# Shaping a minibinder against DinB

The target is the damage-inducible protein DinB from Actinomycetota, possibly a single domain of it. Its site combines a loop bearing aspartate, serine and tryptophan, helices carrying several histidines, and arginine-rich strands.

Target sequence: MDVVTDRLFRHLTWANSYVFDAIANQPDEYLKLTAPNDSWTVAEILEHLTASRYADLLDQAGDIPTQVPSNKSEVLTLKQLSATFDARLRESAKHPIGFVEFQRDDRTIRRNRETILTQAIHHATEHRAQIAGIFANHNLKIIDLDEIDLWGFANYEGLGD

The binder has 84 residues and meets this site with two helices and the loop between them.

Starting sequence: MTLEERLAQLEALEAEVHAPTREIRDELDQPDFDGDSEDAGPEEVEEARARRQELKAELQGLNAILDVLRAQIAEVEAQIAAQQ

Predicted starting complex, target first:
């Protein structure tokens, strides 16, 4: 696997872990916070950002059901599951070329493996930012996206930036 | 009807409206959304775009209803707190 792709998937689980821990350290009622004009809560977005469906499309090893967390213990349980999904994504990233096929309604859909892999990174990044935005809208300094960007990850790994 | 009974009714309505919004957002964010492969023709691409826009419009309408219900819930909660 090339160095750039490997770094992105290592960053994925590291950045997700920060968000799970940041939320787990807050009062449980913060799980119900929403943005204005948006139906989704922090808890629902957190559950949604987990990558089980992406992993399953690539490796066909199962789309594991998750639960919307309602307390710290359930947040930490979801964190452990999410880490397993991210690890499956990183394993699938060793084979980025080709297509997957799956049924949708009465059609066979083909998706490029590279598209699914890159979308999984993008998807998680957007939802981490979405959660940070909800907290910021409530004047809560809980998630600092600058601590979990790729500059921060390079420092974490000792890459000398 | 008591304020507590009113609150329970509003919370039940909010839950009823909330459930389909989650289903719509789950569908819009699915990695296999669009319904077509990478080699889809123009007609298939346009059908997928139209479906996405239809779901977004439905979600927007439901979110507007949720805003109203959540404002009513907050008002009833404030009235209950004022009695306490």
């Amino acid at each position: 696997m090339d160095v750039v792709t490997d770094r992105l998937f290592r960053h994925l689980t590291w950045a997700n872990s920060y968000v799970f821990d940041a939320i787990a350290n807050q009062p449980d009622e913060y799980l119900k916070l929403t943005a204005p004009n948006d139906s989704w809560t922090v808890a629902e977005i957190l559950e949604h950002l987990t990558a089980s469906r992406y992993a399953d499309l690539l490796d066909q090893a199962g789309d594991i059901p998750t639960q919307v967390p309602s307390n710290k213990s359930e947040v930490l349980t979801l964190k452990q599951l999410s880490a397993t999904f991210d690890a499956r994504l990183r394993e699938s990233a060793k084979h980025p070329i080709g297509f997957v096929e799956f049924q949708r309604d009465d059609r066979t859909i083909r998706r490029n493996r590279e598209t699914i892999l890159t979308q999984a990174i993008h998807h998680a990044t957007e939802h981490r930012a979405q959660i940070a935005g909800i907290f910021a809208n409530h004047n809560l300094k809980i998630i600092d996206l600058d601590e979990i960007d790729l500059w921060g990850f390079a420092n974490y790994e000792g890459l000398g930036d | 009807m008591t304020l507590e009974e009113r609150l329970a009714q509003l919370e039940a309505l909010e839950a009823e409206v909330h459930a389909p919004t989650r289903e719509i957002r789950d569908e819009l964010d699915q990695p296999d959304f669009d319904g077509d492969s990478e080699d889809a023709g123009p007609e298939e691409v346009e059908e997928a775009r139209a479906r996405r826009q239809e779901l977004k419009a439905e979600l927007q309408g439901l979110n507007a209803i949720l805003d109203v219900l959540r404002a009513q819930i907050a008002e009833v909660e404030a009235q209950i707190a004022a009695q306490q």

Structures and effects on binding alike are computed here, not measured. Each round edits the template, meaning the best design so far.

## The first helix and its neighbours

Problem: Is there any binding benefit from R22V?

Solution: No benefit and no harm are predicted, so the template stays. Arg22, on the binder's first helix, forms a salt bridge with target Glu47, whereas valine only grazes target Trp40 and Glu44. That bridge appears dispensable.

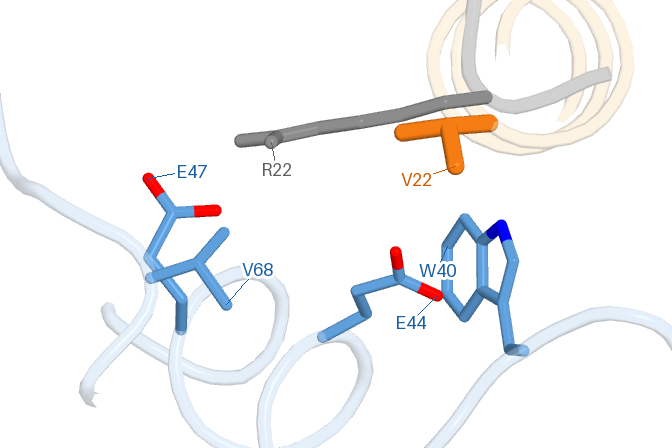
R22V is shown with the old side chain gray, the new one orange, and target Trp40, Glu44 and Glu47 blue. Only one of the repeated predictions is pictured each time, with dashes for its possible hydrogen bonds; the text follows the consensus of the predictions, so the two can differ.

Problem: Should we expect R25K/D32F/F33D/E38D to leave binding intact, or change it?

Solution: Expect a change for the worse, and keep the template. There, binder Asp32 pairs with target Arg53 and Arg104, and binder Arg25 with target Asp38. Phenylalanine cannot replace aspartate's charge, which may matter, but the variant cannot be placed reliably enough to identify a cause.

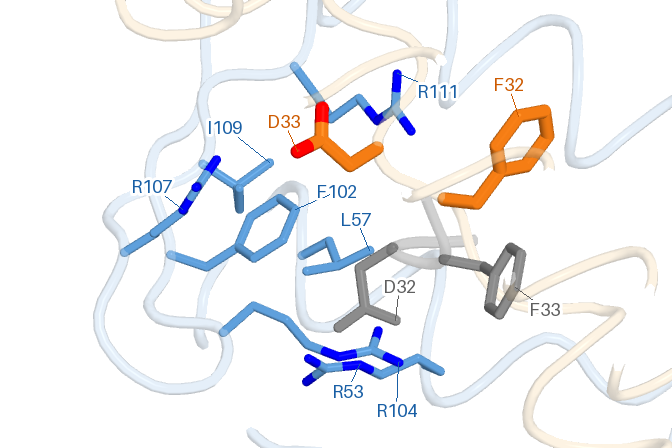
D32F and F33D are overlaid on the template's pose near target Arg53, Phe102, Arg104 and Arg111.

Problem: Is this binder improved by H18L/R22Y/R25K/N63T?

Solution: It appears not; predicted binding worsens, and the edits are dropped. The template's His18 and Asn63 both hydrogen-bond to target Ser39. Leucine's side chain cannot do so, and threonine may not reach, but without a dependable pose this remains conjecture.

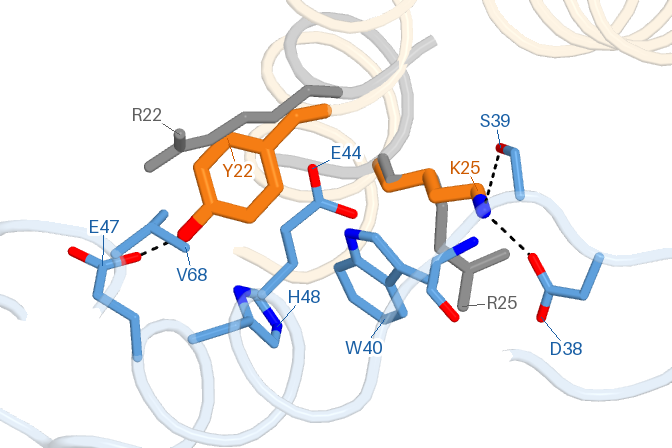
R22Y and R25K appear with target Asp38, Trp40, Glu44 and Glu47.

## The binder loop and the target strands

Problem: How does D26T/F33P/D34N/E38F compare with the template in affinity?

Solution: The predictions match closely, and the template stands. Binder Glu38 lies against target Phe99, Arg111 and Asn112 and hydrogen-bonds to Arg110 and Thr115; phenylalanine rests on target Thr108 instead. Proline at binder position 33 loses the backbone bond to target Arg111, while binder positions 26 and 34 make little contact either way. The contacts do not explain why these losses are tolerated.

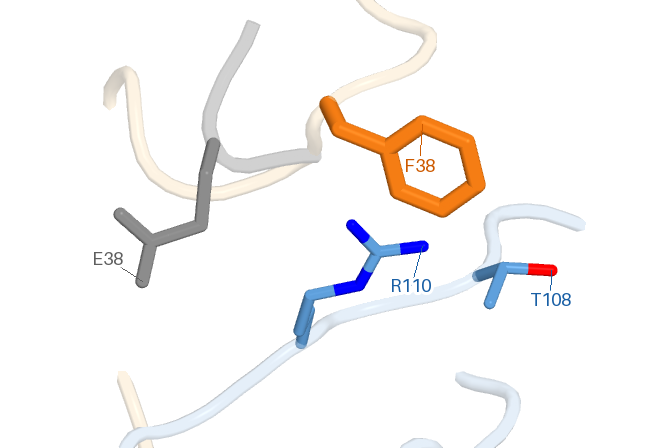
E38F appears near target Thr108 and Arg110, with the old binder overlaid on the new pose.

Problem: Does G35I bring any binding benefit?

Solution: Neither benefit nor harm is predicted, so glycine stays. It brushes target Arg107 and Ile109, and isoleucine merely brushes target Arg111. Binder Asp39 gains a salt bridge to target Arg110 as binder Ser37 leaves target Ile109, perhaps an even trade.

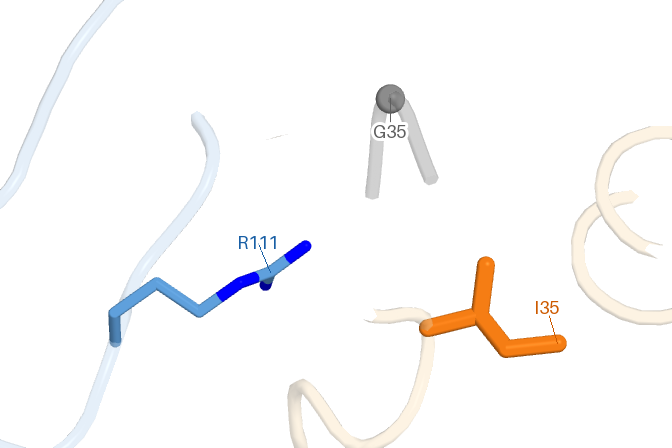
G35I appears beside target Arg111, with the old binder overlaid on the new pose.

Problem: Should D36L preserve binding, or change it?

Solution: It changes predicted binding for the better, and this variant becomes the template. Aspartate only skims target Arg111, while leucine forms a backbone hydrogen bond with it. Binder Phe33 and Gly35 gain backbone bonds to target Arg104 and Arg107, and binder Glu38 gains a salt bridge to target Arg111, although binder Ser37 and Glu44 lose contacts. Removing an acid near arginines may seem odd, but leucine plausibly helps the loop settle against the strands.

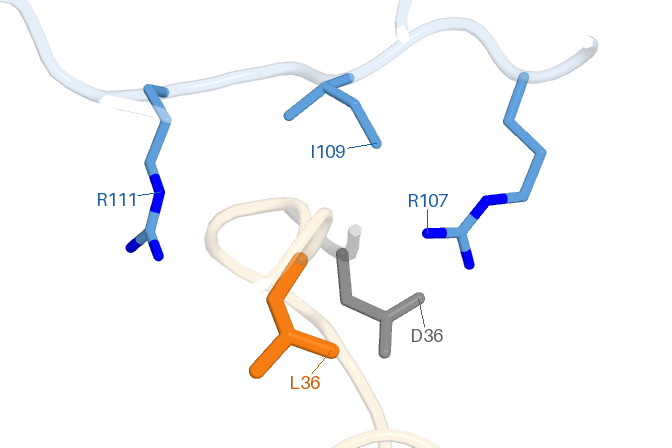
D36L is shown with target Arg107, Ile109 and Arg111.

## The binder helices around target Ser39

Problem: Does T21L/R22K/R25N/L59Y improve the binder?

Solution: It appears so, by a large predicted margin, and all four edits enter the template. On the binder's second helix, Leu59 hardly reaches target Ser39, whereas tyrosine hydrogen-bonds to it and to target Asp38. Binder Leu21 keeps threonine's packing on that serine without its hydrogen bond. Binder Lys22 rests on target Glu44, which arginine only grazes by this round, and binder Asn25 stays against target Trp40 but gives up the salt bridge to target Asp38. Binder Asp29 also engages target His123. Tyrosine's reach and hydroxyl seem suited to the polar target loop, but no single edit can take the credit.

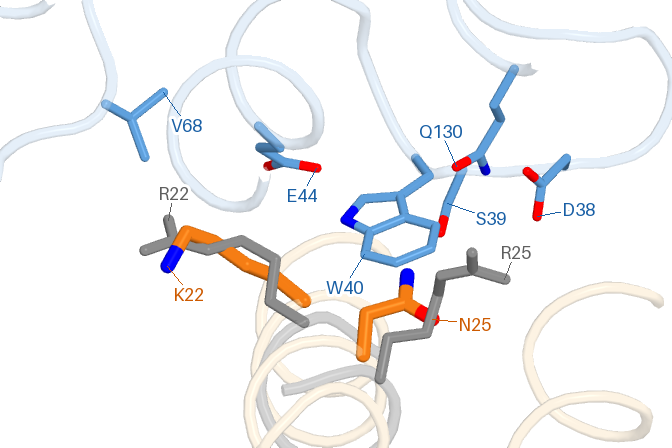
R25N and R22K are shown with target Asp38, Ser39, Trp40 and Glu44.

Problem: How does the affinity of L21A/Y59H compare with the template's?

Solution: It is predicted to outperform the template, and replaces it. Alanine surrenders most of leucine's contact with target Ser39. Histidine loses tyrosine's bond to target Asp38, but both hydrogen-bonds to the serine and sits against it. Binder Asp26 and Asp67 gain hydrogen bonds to target Trp40 and Asn37, respectively. The two smaller side chains may together let the helices seat better.

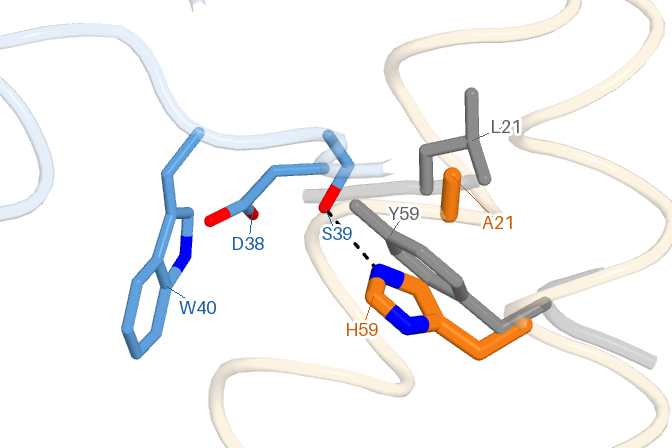
Y59H and L21A appear with target Asp38, Ser39 and Trp40.

Problem: Is there any binding benefit from L66Y?

Solution: None; it is a predicted liability, and leucine stays. Either residue lies against target Ser39, but with tyrosine, binder His59 loses its hold on that serine and binder Asp26 its bond to target Trp40. Despite gains elsewhere, the larger ring seems to disturb its neighbours' fit.

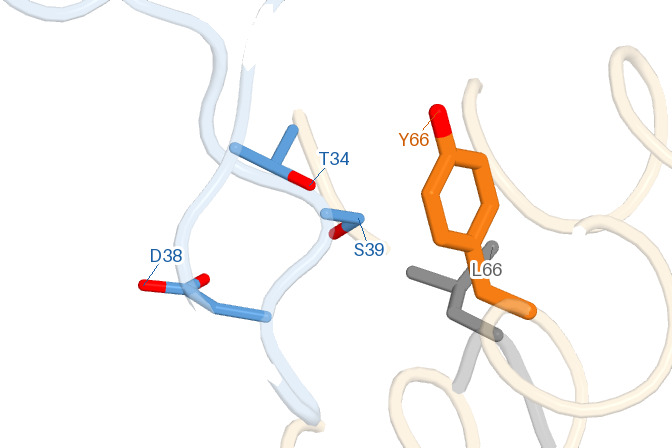
L66Y is shown with target Thr34, Asp38 and Ser39.

## The binder loop and its flanking charges

Problem: Should we expect H18D/L36D/S37F/E38T to leave binding intact?

Solution: Expect it to become far worse; the template stays. Aspartate at binder position 18 loses histidine's hydrogen bond to target Glu44, and at 36 it loses the backbone bond to target Arg111. Binder Phe37 and Thr38 leave target Arg110 for target Arg107, Thr108 and Ile109, suggesting a displaced loop. Undoing D36L probably contributes, though this round cannot apportion the loss.

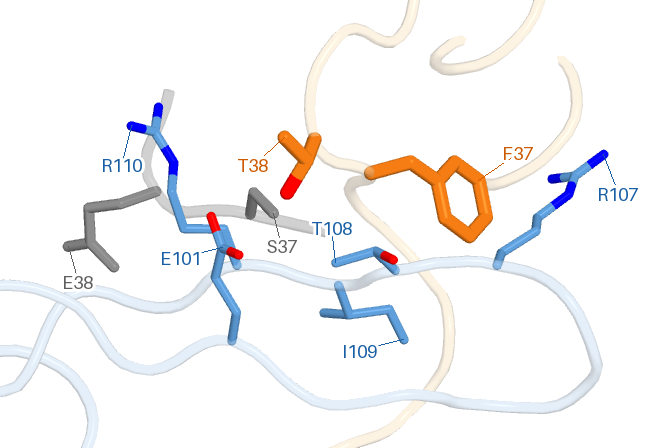
E38T and S37F appear with target Arg107 through Arg110, with the old binder overlaid on the new pose.

Problem: Is the binder improved by K22E/E27D/F33R/D67L?

Solution: It appears not; modelled binding worsens sharply, and nothing is kept. Binder Glu22 hydrogen-bonds to target His48 but brings negative charge close to target Glu44 and Glu47. The shorter binder Asp27 loses the salt bridge to target Arg104, while binder Arg33 retains the backbone bond there. Binder Leu67 trades a hydrogen bond to target Asn37 for packing. Charge repulsion is a plausible contributor.

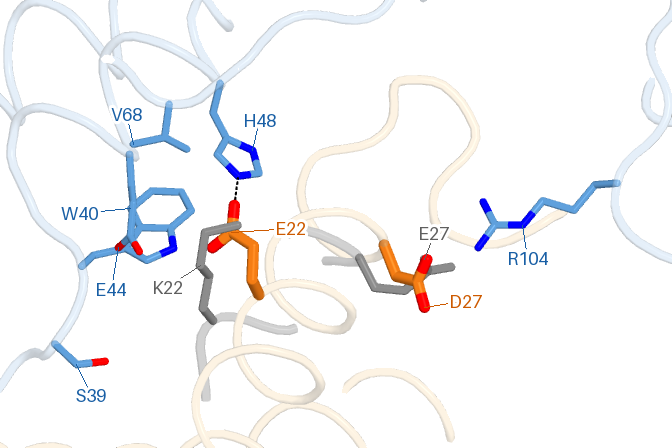
K22E and E27D are shown with target Glu44, His48 and Arg104.

Problem: Where does E38N stand against the template in affinity?

Solution: The computed result is a close match, so glutamate stays. Asparagine loses the salt bridge to target Arg111 and the bonds to target Asn112 and Thr115, but keeps contact with target Phe99 and the backbone pairing with target Arg110. As the round containing E38F also suggests, this charge seems optional.

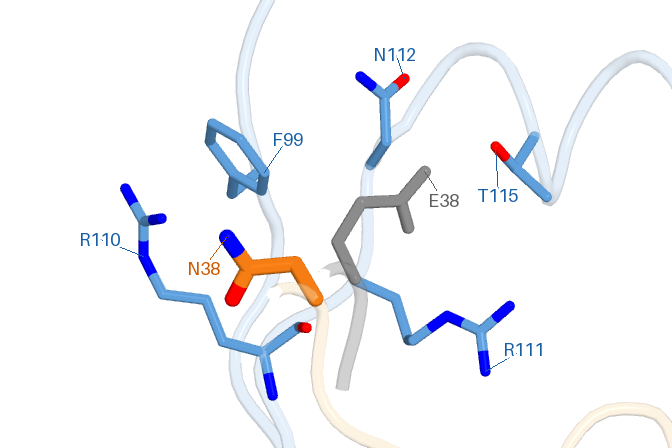
E38N appears with target Phe99, Arg110, Arg111, Asn112 and Thr115.

## The target's Trp40 loop and the wider site

Problem: Does N25F/R70D offer any binding benefit?

Solution: None; it is a large predicted liability and is set aside. Phenylalanine spreads over target Trp40, Glu44 and His48 but loses asparagine's hydrogen bond to target Asp38. Binder Arg70 donates hydrogen bonds to the backbone of target Asp38 and Ser39, which the short, acidic replacement does not maintain. Added packing apparently fails to compensate, though either edit could be responsible.

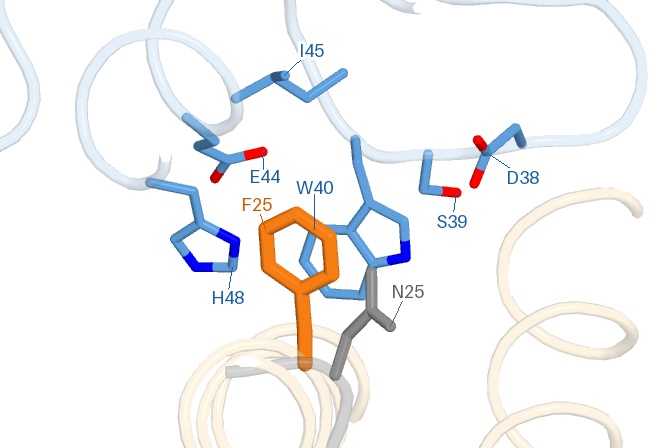
N25F is shown with target Asp38, Trp40, Glu44 and His48.

Problem: Should S37Q/L66P leave binding as it is, or change it?

Solution: Predicted binding changes greatly for the worse, and the template remains. Glutamine keeps serine's bond to the backbone of target Arg110 and also reaches target Thr108, while proline loses leucine's contact with target Ser39. Lacking a backbone amide hydrogen, proline may distort the second helix, although it is not tested alone.

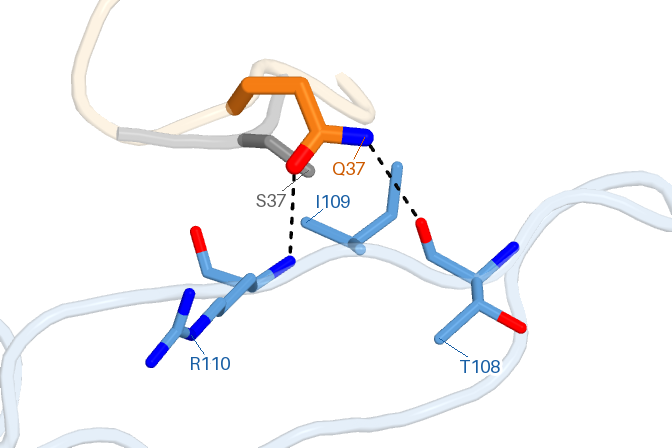
S37Q appears with target Thr108, Ile109 and Arg110.

Problem: Does K22Y/N25K/L36V/H59L make a better binder?

Solution: It appears not; predicted binding worsens, and the edits are dropped. Binder Tyr22 covers target Trp40, Glu44 and His48, binder Lys25 forms a salt bridge with target Asp38, and binder Val36 keeps the backbone bond to target Arg111. Binder Leu59, however, loses histidine's hydrogen bond and close fit to target Ser39, which may outweigh the gains.

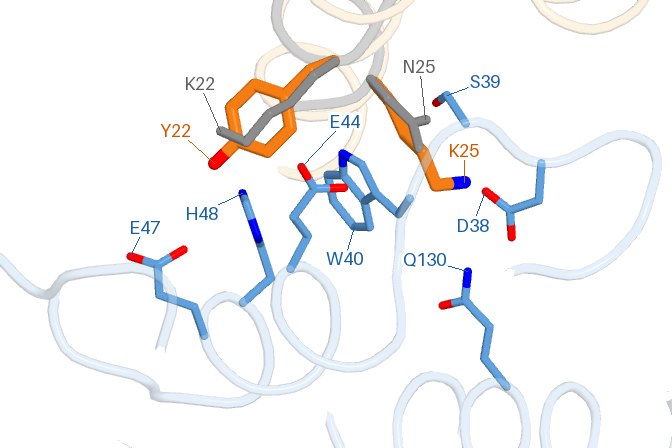
K22Y and N25K are shown with target Asp38, Trp40, Glu44 and His48.

## The whole interface

The best design in this ranked series is the template from round eight, carrying T21A/R22K/R25N/D36L/L59H relative to the start. It is predicted to bind far better than the start, with a confidently modelled interface.

Final sequence: MTLEERLAQLEALEAEVHAPAKEINDELDQPDFDGLSEDAGPEEVEEARARRQELKAEHQGLNAILDVLRAQIAEVEAQIAAQQ

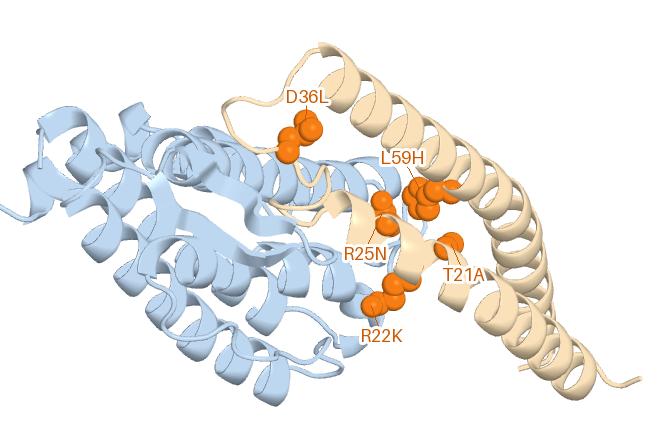
The final complex shows the target in pale blue and the binder in pale orange, with side chains that differ from the start as orange spheres.

Around target Asn37 to Trp40, the predictions favor hydrogen-bonding partners and moderate bulk. The binder supplies Asn25, Asp26, His59, Asn63, Asp67 and Arg70, with a small Ala21 and an aliphatic Leu66. Binder His18 and Lys22 meet target Glu44, and binder Asp29 meets the target's histidines. Most of these choices are tested only in groups or not at all.

Toward the target's arginines, the favored design keeps acids at binder positions 27 and 32, packs Pro31 against a target helix, and holds the strands through loop backbone bonds, with leucine preferred to aspartate at 36. Binder position 38 tolerates change despite its extensive contacts. The predictions argue against tyrosine at binder position 66 and, less certainly because the edits are combined, against proline there, acids at 18, 22 or 70, and loss of hydrogen bonding at 59.